A lone tryptophan, set in a strand among helices and loops, was the most distinctive residue of the binding site on the target, a YlxR domain-containing protein from Cyanobacteriota. The binder was a nanobody, and each new design was made from and compared with the best so far, called the working design. All structures and binding effects were computed, so experiments might show something different.

Target sequence: MKPNYRRCISCGRVALKSEFWRIVRDRDSGELQLDRGMGRSAYICPQASCLQVAQKKNRLGRSLKVKTVSEVLYQTLLQRLVTEP

Starting nanobody: AVQLQASGGGFVQPGGSLRLSCAASGFTVSSYNMNWFRQAPGKEREFVSEITPDRGNTYYADSVKGRFTISRDNSKNTVYLQMNSLRAEDTATYYCAKPRPFSSPSRRYLYWGQGTQVTVSS

Structure prediction before any mutation:
Amino acid sequence: MKPNYRRCISCGRVALKSEFWRIVRDRDSGELQLDRGMGRSAYICPQASCLQVAQKKNRLGRSLKVKTVSEVLYQTLLQRLVTEP
Amino acid sequence: AVQLQASGGGFVQPGGSLRLSCAASGFTVSSYNMNWFRQAPGKEREFVSEITPDRGNTYYADSVKGRFTISRDNSKNTVYLQMNSLRAEDTATYYCAKPRPFSSPSRRYLYWGQGTQVTVSS
Repeated sequence: MKPNYRRCISCGRVALKSEFWRIVRDRDSGELQLDRGMGRSAYICPQASCLQVAQKKNRLGRSLKVKTVSEVLYQTLLQRLVTEP
Repeated sequence: AVQLQASGGGFVQPGGSLRLSCAASGFTVSSYNMNWFRQAPGKEREFVSEITPDRGNTYYADSVKGRFTISRDNSKNTVYLQMNSLRAEDTATYYCAKPRPFSSPSRRYLYWGQGTQVTVSS
């Protein structure tokens, strides 16, 4: 894969990492963080279908090696998607 | 200029049907992931349905799956939401939305049309 390119965990689209939301399992605390931090990371397109697939198939949990991902995390990303200017 | 005009809302009894339309201009609907969202008073805007470009794969929120159908008519540059077996909890303002380009520092992801009100009264 080209440098700075990543693959969406939901749809498999390959693009520059800046085109994705990044979810990080923090190396020290084990907490999931959005867009920043040090540790194992997963990338998702900012699209409702990709969020739905990730949630229903537990794609974040499988990619980040955690049992469950909080529903609050998915709601946070959905709200980010729908925020009006 | 991008424009999205949602229409077709109204009052309907439980169990009834409505078809919403989202007429688009300034872009081709078949080239984008087109979305329906809804917002009831005092609640956050929630995902309803999406249709993808190309093959037109469809996605639905669990609460509407089996009752709502998203579609498009490329000759009219229009997206539809067929809503069957309507329930009181479907009462909301319905919005159609188009993705924005990724290059914006504003971090706004969607263009929104004006909403159309759907009221399901018992």

Residues were numbered sequentially along each chain, not by an antibody scheme. At the start, the nanobody's third complementarity-determining region (CDR3) lay against target Trp21, Pro46 and the C-terminal residues. CDR1 and CDR2 met target Gln47 and Ser49, and the framework reached the helices.

## Design 1: R108F

The CDR3 edit R108F gave a predicted loss in binding. Binder Arg108 had rested against Pro85, the target's last residue, and with phenylalanine there the nanobody could not be placed reliably. A rigid, uncharged ring may have suited the acidic end of the target less well than a flexible cation.

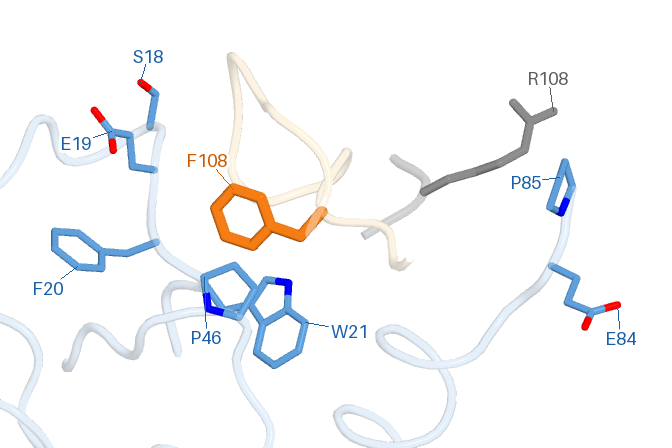
R108F is overlaid on the earlier pose near target Trp21, Glu84 and Pro85, with the old side chain gray, the new one orange and target residues blue. These views use one predicted model apiece and draw its polar contacts as dashes; the description keeps to bonds found in a majority of the models.

## Design 2: N33G

With N33G in CDR1, computed binding went down. Binder Asn33 had formed a hydrogen bond with Gln47 in a target loop, whereas glycine made no lasting contact. Removing the amide probably accounted for the loss, although a more flexible backbone could have contributed.

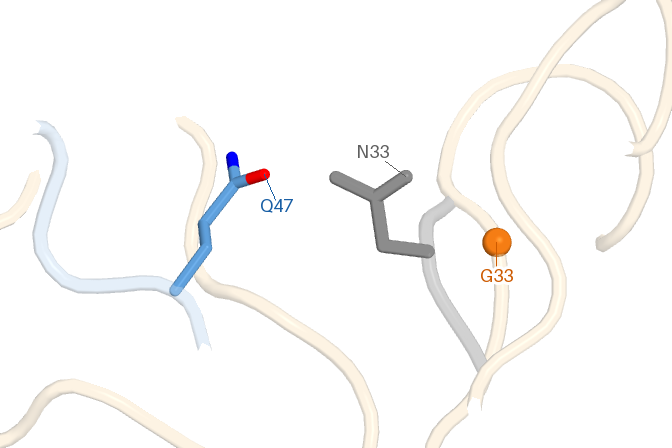
N33G is shown beside target Gln47.

## Design 3: Y109F

Y109F, in CDR3, was predicted to be very damaging. Binder Tyr109 had hydrogen-bonded to target Trp21 while nestling among Trp21, Pro46, Arg80 and Leu81. Phenylalanine retained the ring, yet no dependable binding arrangement emerged. Because only the hydroxyl was removed, the result suggested that this group helped to anchor the loop.

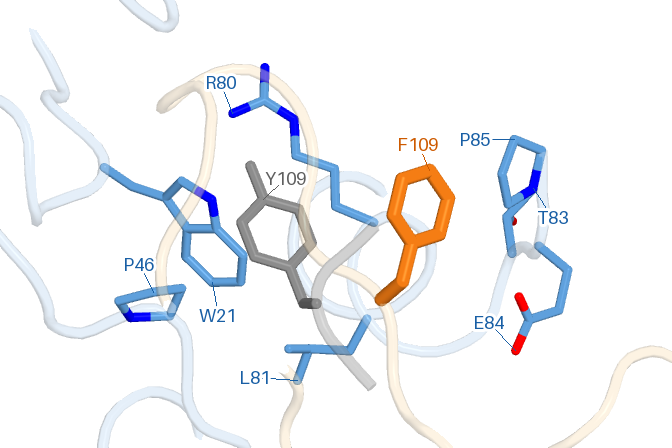
Y109F is shown among target Trp21, Pro46, Arg80, Leu81 and the C-terminal tail.

## Design 4: Y109I

Predicted binding was much weaker after Y109I. Isoleucine offered neither the hydroxyl that had reached target Trp21 nor the flat ring suited to the surrounding residues, and the nanobody's position became uncertain. Hydrophobic character alone appeared insufficient at this CDR3 position.

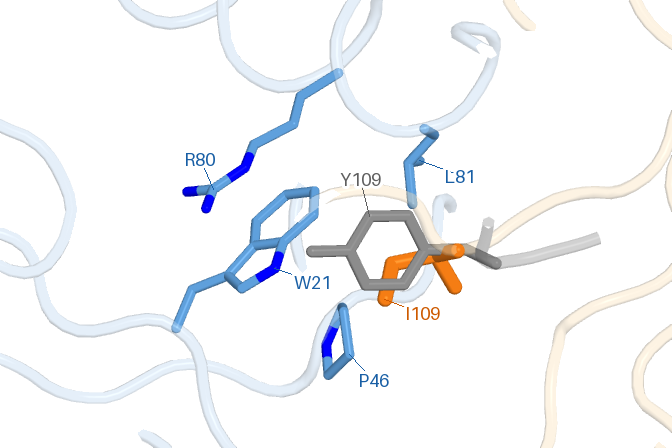
Y109I appears with target Trp21, Pro46, Arg80 and Leu81.

## Design 5: R107P

The predicted effect of R107P in CDR3 was negative. Binder Arg107 had occupied a mixed environment, forming a salt bridge with target Asp35 while lying near the positive charge of target Arg80. Proline engaged neither. Losing the salt bridge, or constraining the backbone here, may have outweighed any relief from repulsion.

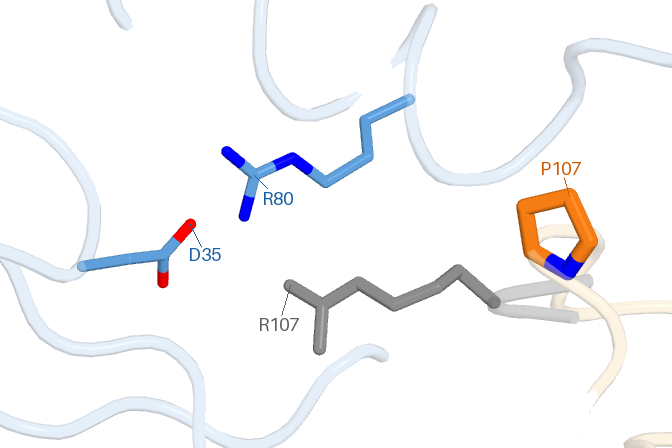
R107P is drawn with target Asp35 and Arg80.

## Design 6: S103P

The CDR3 edit S103P gave a predicted gain and entered the working design. Binder Ser103 had made no persistent contact, whereas the new proline leaned against target Pro46. Binder Arg107 also no longer sat close to the like charge of target Arg80. Added nonpolar contact, a stiffer loop and reduced repulsion were all plausible contributors.

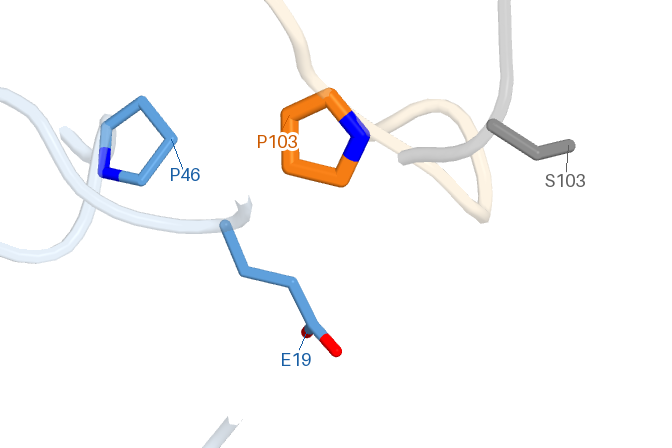
S103P is shown near target Glu19 and Pro46, with the old binder overlaid on the new pose.

## Design 7: L110Y

Computed binding went down with L110Y in CDR3. Like the leucine before it, binder Tyr110 touched target Leu81, and it added a hydrogen bond to the backbone of target Ala48. Elsewhere, binder Phe47 met target Gln52 and binder Trp112 hydrogen-bonded to target Glu84, but binder Arg107 again approached target Arg80. That repulsion may have mattered, though the mostly favorable new contacts did not explain the loss.

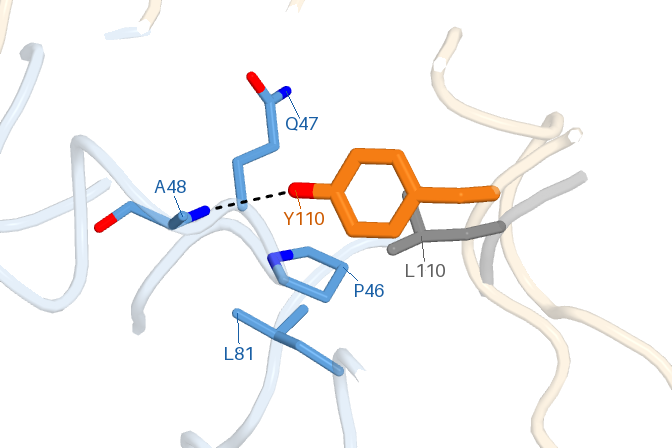
L110Y is shown with target Pro46, Gln47, Ala48 and Leu81.

## Design 8: Y109V

Y109V produced a large predicted loss. Valine at this CDR3 position still touched target Pro46 and Leu81, but gave up the tyrosine's hydrogen bond to Trp21 and its packing against Trp21 and Arg80. The small, branched side chain was apparently too short to span this part of the site.

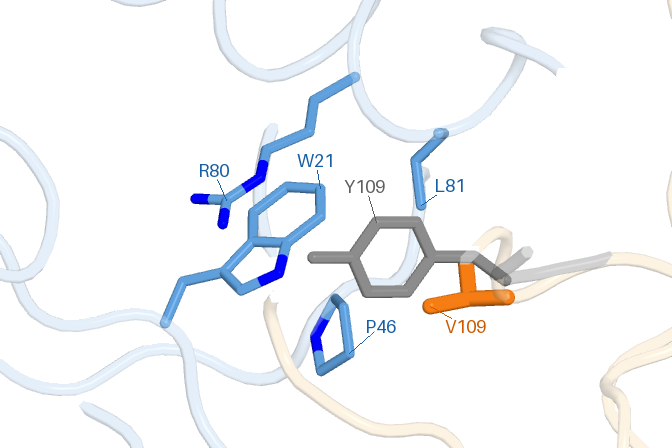
Target Trp21, Pro46, Arg80 and Leu81 are drawn around Y109V.

## Design 9: F102P

Predicted binding was stronger with F102P in CDR3, and the edit was carried forward alongside S103P. Binder Phe102 had touched target Glu19 and Pro46 at the start, but held no stable contact in the working design. Proline settled against Glu19. Exchanging an idle aromatic group for a compact ring may have improved the fit and helped to fix the loop's shape.

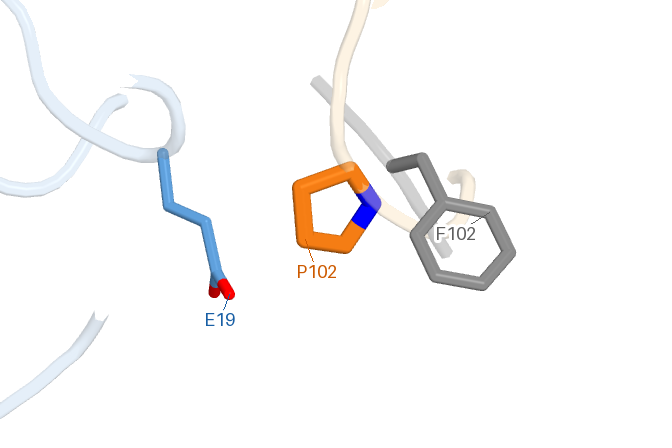
F102P is shown next to target Glu19.

## Design 10: E50R, P103E and R107S

Together, E50R in CDR2 and P103E and R107S in CDR3 were predicted to be very damaging. Binder Glu50 had hydrogen-bonded to the backbone and side chain of target Ser49. By this stage binder Pro103 only grazed target Ser18, and binder Arg107 lay against target Arg80 despite their like charges. The edited nanobody had no reliable placement. Arginine was unlikely to replace glutamate as a hydrogen-bond acceptor, and a previously helpful proline was gone, but the loss could not be assigned to one edit.

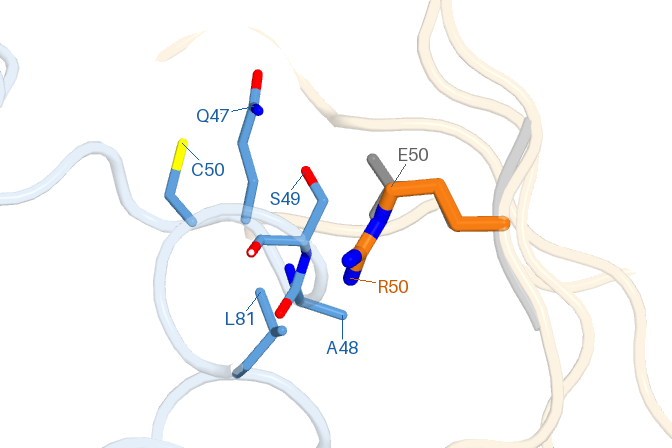
E50R is overlaid on the earlier pose near target Gln47, Ala48 and Ser49.

## Design 11: E50L, Y59F and R108Y

Computed binding went down sharply when E50L and Y59F in CDR2 were combined with R108Y in CDR3. Binder Glu50 and Tyr59 had both contacted target Ser49, and binder Arg108 had met target Pro85. The new complex was too uncertain for its contacts to be read. Leucine could not supply the glutamate's hydrogen bonds, a possible cause, although the hydroxyl at position 59 and the charge at 108 disappeared at the same time.

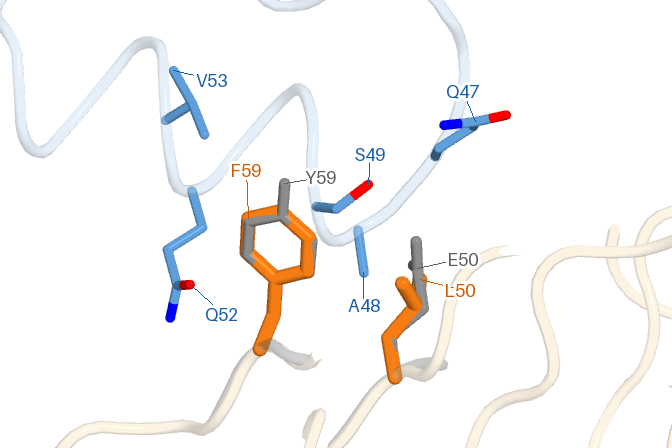
E50L and Y59F are overlaid on the earlier pose near target Ala48, Ser49, Gln52 and Val53.

## Design 12: R108V

The predicted effect of R108V in CDR3 was strongly negative. Valine kept the contact with target Pro85 and also touched Glu84, while binder Phe37 gained contact with target Leu78. However, neighboring binder Tyr109 lost its hydrogen bond to target Trp21 and its packing against Arg80 and Leu81. The damage therefore seemed to be indirect, arising from displacement of the tyrosine.

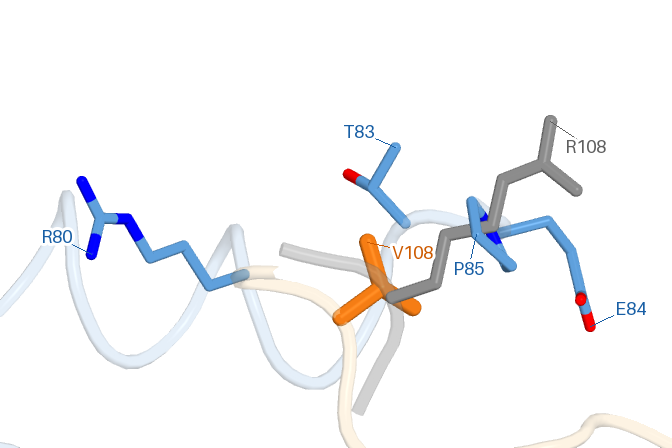
R108V is shown near target Arg80, Thr83, Glu84 and Pro85, with the old binder overlaid on the new pose.

## Design 13: L110I

L110I in CDR3 left predicted binding much weaker. Binder Leu110 had rested on target Leu81, and its isomer yielded no trustworthy placement. Isoleucine branches closer to the backbone, which may have disturbed the loop beside binder Tyr109. That reading fitted the milder loss with tyrosine, which also lacks this early branch.

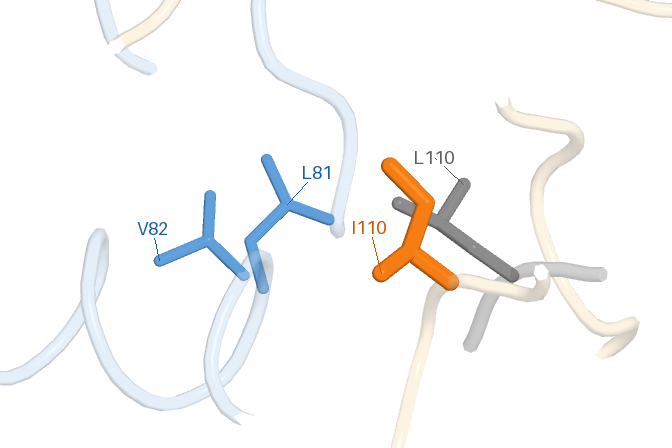
L110I is drawn beside target Leu81 and Val82.

## Design 14: R107D

The charge reversal R107D in CDR3 brought a predicted loss. Binder Arg107 had packed against the similarly charged target Arg80. Aspartate might have paired with that residue, but formed no consistent contact. As with proline at this position, the shorter side chain perhaps could not reach the target, and its charge may also have been unwelcome near target Asp35.

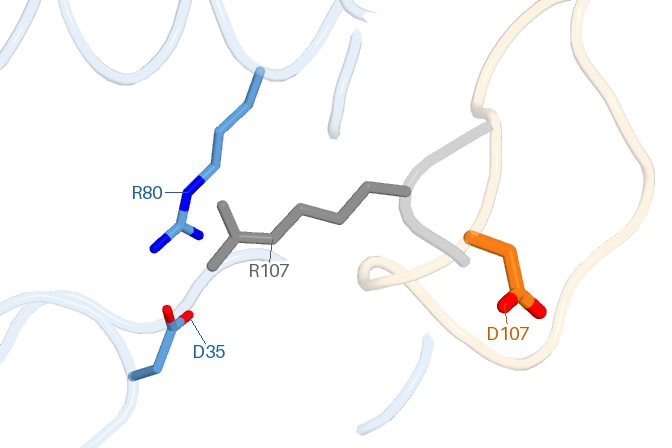
R107D appears with target Asp35 and Arg80.

## Design 15: R108K

R108K was predicted to be tolerated, with binding about unchanged, and the working design kept its arginine. Lysine lay against target Pro85 as arginine had. Set beside the phenylalanine and valine results, this suggested that the CDR3 position suited a long, flexible, positive side chain, with no special need for arginine.

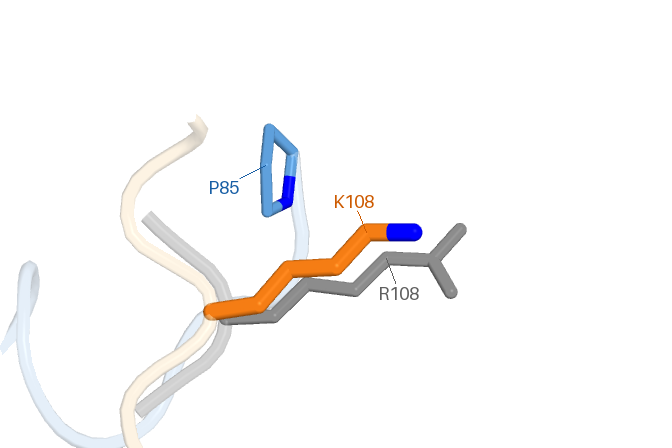
R108K is shown against target Pro85.

## Design 16: R55G, P99L and S104N

The combination of R55G in CDR2 with P99L and S104N in CDR3 was predicted to be advantageous, and all three edits joined the working design. None of the replaced residues had engaged the target consistently. Binder Leu99 now packed against target Gln47, binder Asn104 just brushed target Pro46, and Gly55 remained out of contact.

In the framework, Tyr60 gained a backbone hydrogen bond with target Lys56, while Arg45 lost contact with target Val82. The leucine's packing offered the most direct explanation, but no design separated the three edits.

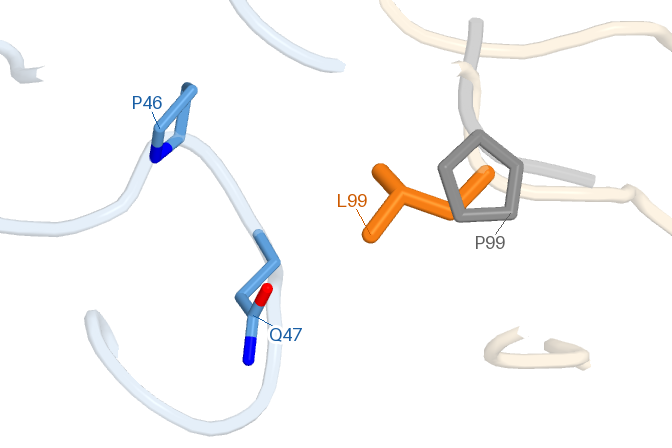
P99L is shown with target Pro46 and Gln47.

## Design 17: R108V

Repeated on the updated working design, R108V again caused a large predicted loss. Binder Arg108 by then formed a salt bridge with target Glu84 as well as touching Pro85, and the valine variant could not be positioned with confidence. The result supported the inference that the target's acidic tail favored a positive partner.

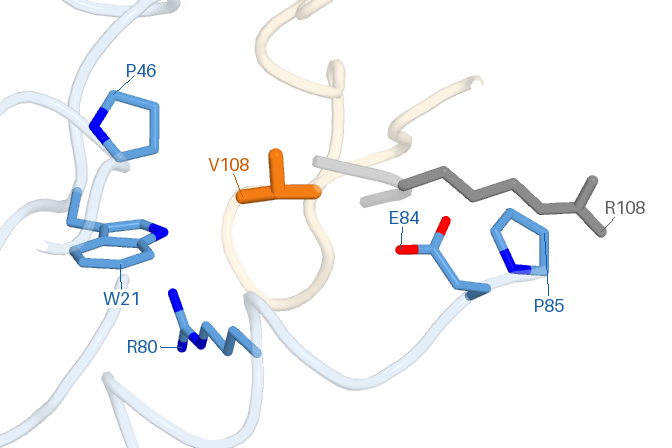
R108V is drawn with target Trp21, Pro46, Arg80, Glu84 and Pro85.

## Design 18: Y109W

With Y109W in CDR3, computed binding went down steeply. Tryptophan retained only the contact with target Leu81, losing the hydrogen bond to Trp21 and the packing against Trp21, Pro46 and Arg80. The backbone hydrogen bond between binder Tyr60 and target Lys56 also disappeared. The larger ring probably could not reproduce the tyrosine's shape or the placement of its polar tip.

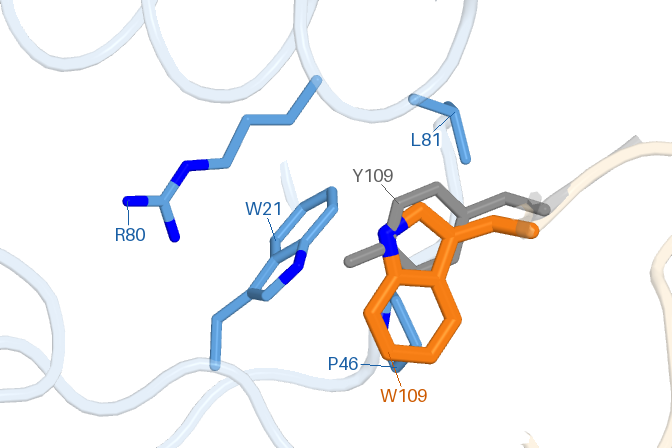
Y109W is shown among target Trp21, Pro46, Arg80 and Leu81.

## The final design

Design 16 was the best overall, carrying R55G, P99L, F102P, S103P and S104N. Its predicted binding was much stronger than that of the starting nanobody, and its interface was modelled with confidence.

Final sequence: AVQLQASGGGFVQPGGSLRLSCAASGFTVSSYNMNWFRQAPGKEREFVSEITPDGGNTYYADSVKGRFTISRDNSKNTVYLQMNSLRAEDTATYYCAKLRPPPNPSRRYLYWGQGTQVTVSS

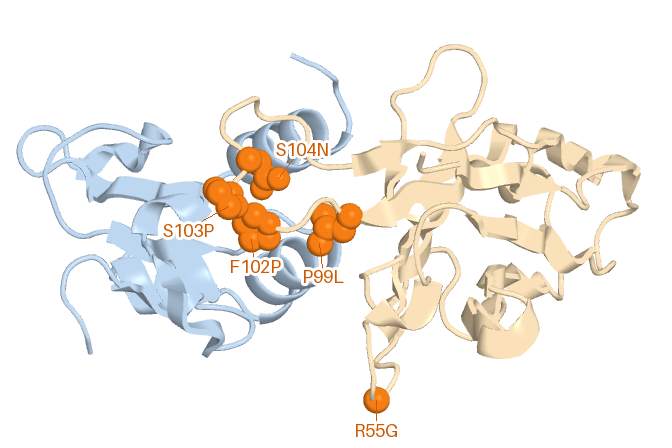
The whole final complex is shown with the target pale blue, the binder pale orange and the side chains that differ from the start as orange spheres.

## What the predictions favored

Above all, the predictions favored tyrosine at binder position 109, hydrogen-bonded to target Trp21 and packed among Trp21, Pro46, Arg80 and Leu81. On either side, they favored a long cation at 108, facing target Glu84 and Pro85, and leucine at 110, against target Leu81. Arginine at 107 fared better than proline or aspartate despite the nearby target Arg80. Earlier in CDR3, prolines at 102 and 103 each improved predicted binding, while leucine at 99, against target Gln47, was supported only as part of a combination.

Outside CDR3, binder Glu50 supplied hydrogen bonds to target Ser49 and seemed worth keeping, although it was never edited alone. Asparagine was preferred to glycine at 33, though its contact was absent from the final interface. The unedited framework placed Phe37 and Trp112 on target Val82, Glu44 on Gln79, Phe47 on Ala48 and Gln52, and Tyr60 and Asp62 against Lys56.

The predictions argued against replacing binder Tyr109, even with another aromatic residue, and against uncharged side chains at 108, isoleucine or tyrosine at 110, and short ones at 107. Extra contacts did not guarantee a predicted gain, and every gain came with binder Arg107 through Leu110 left intact.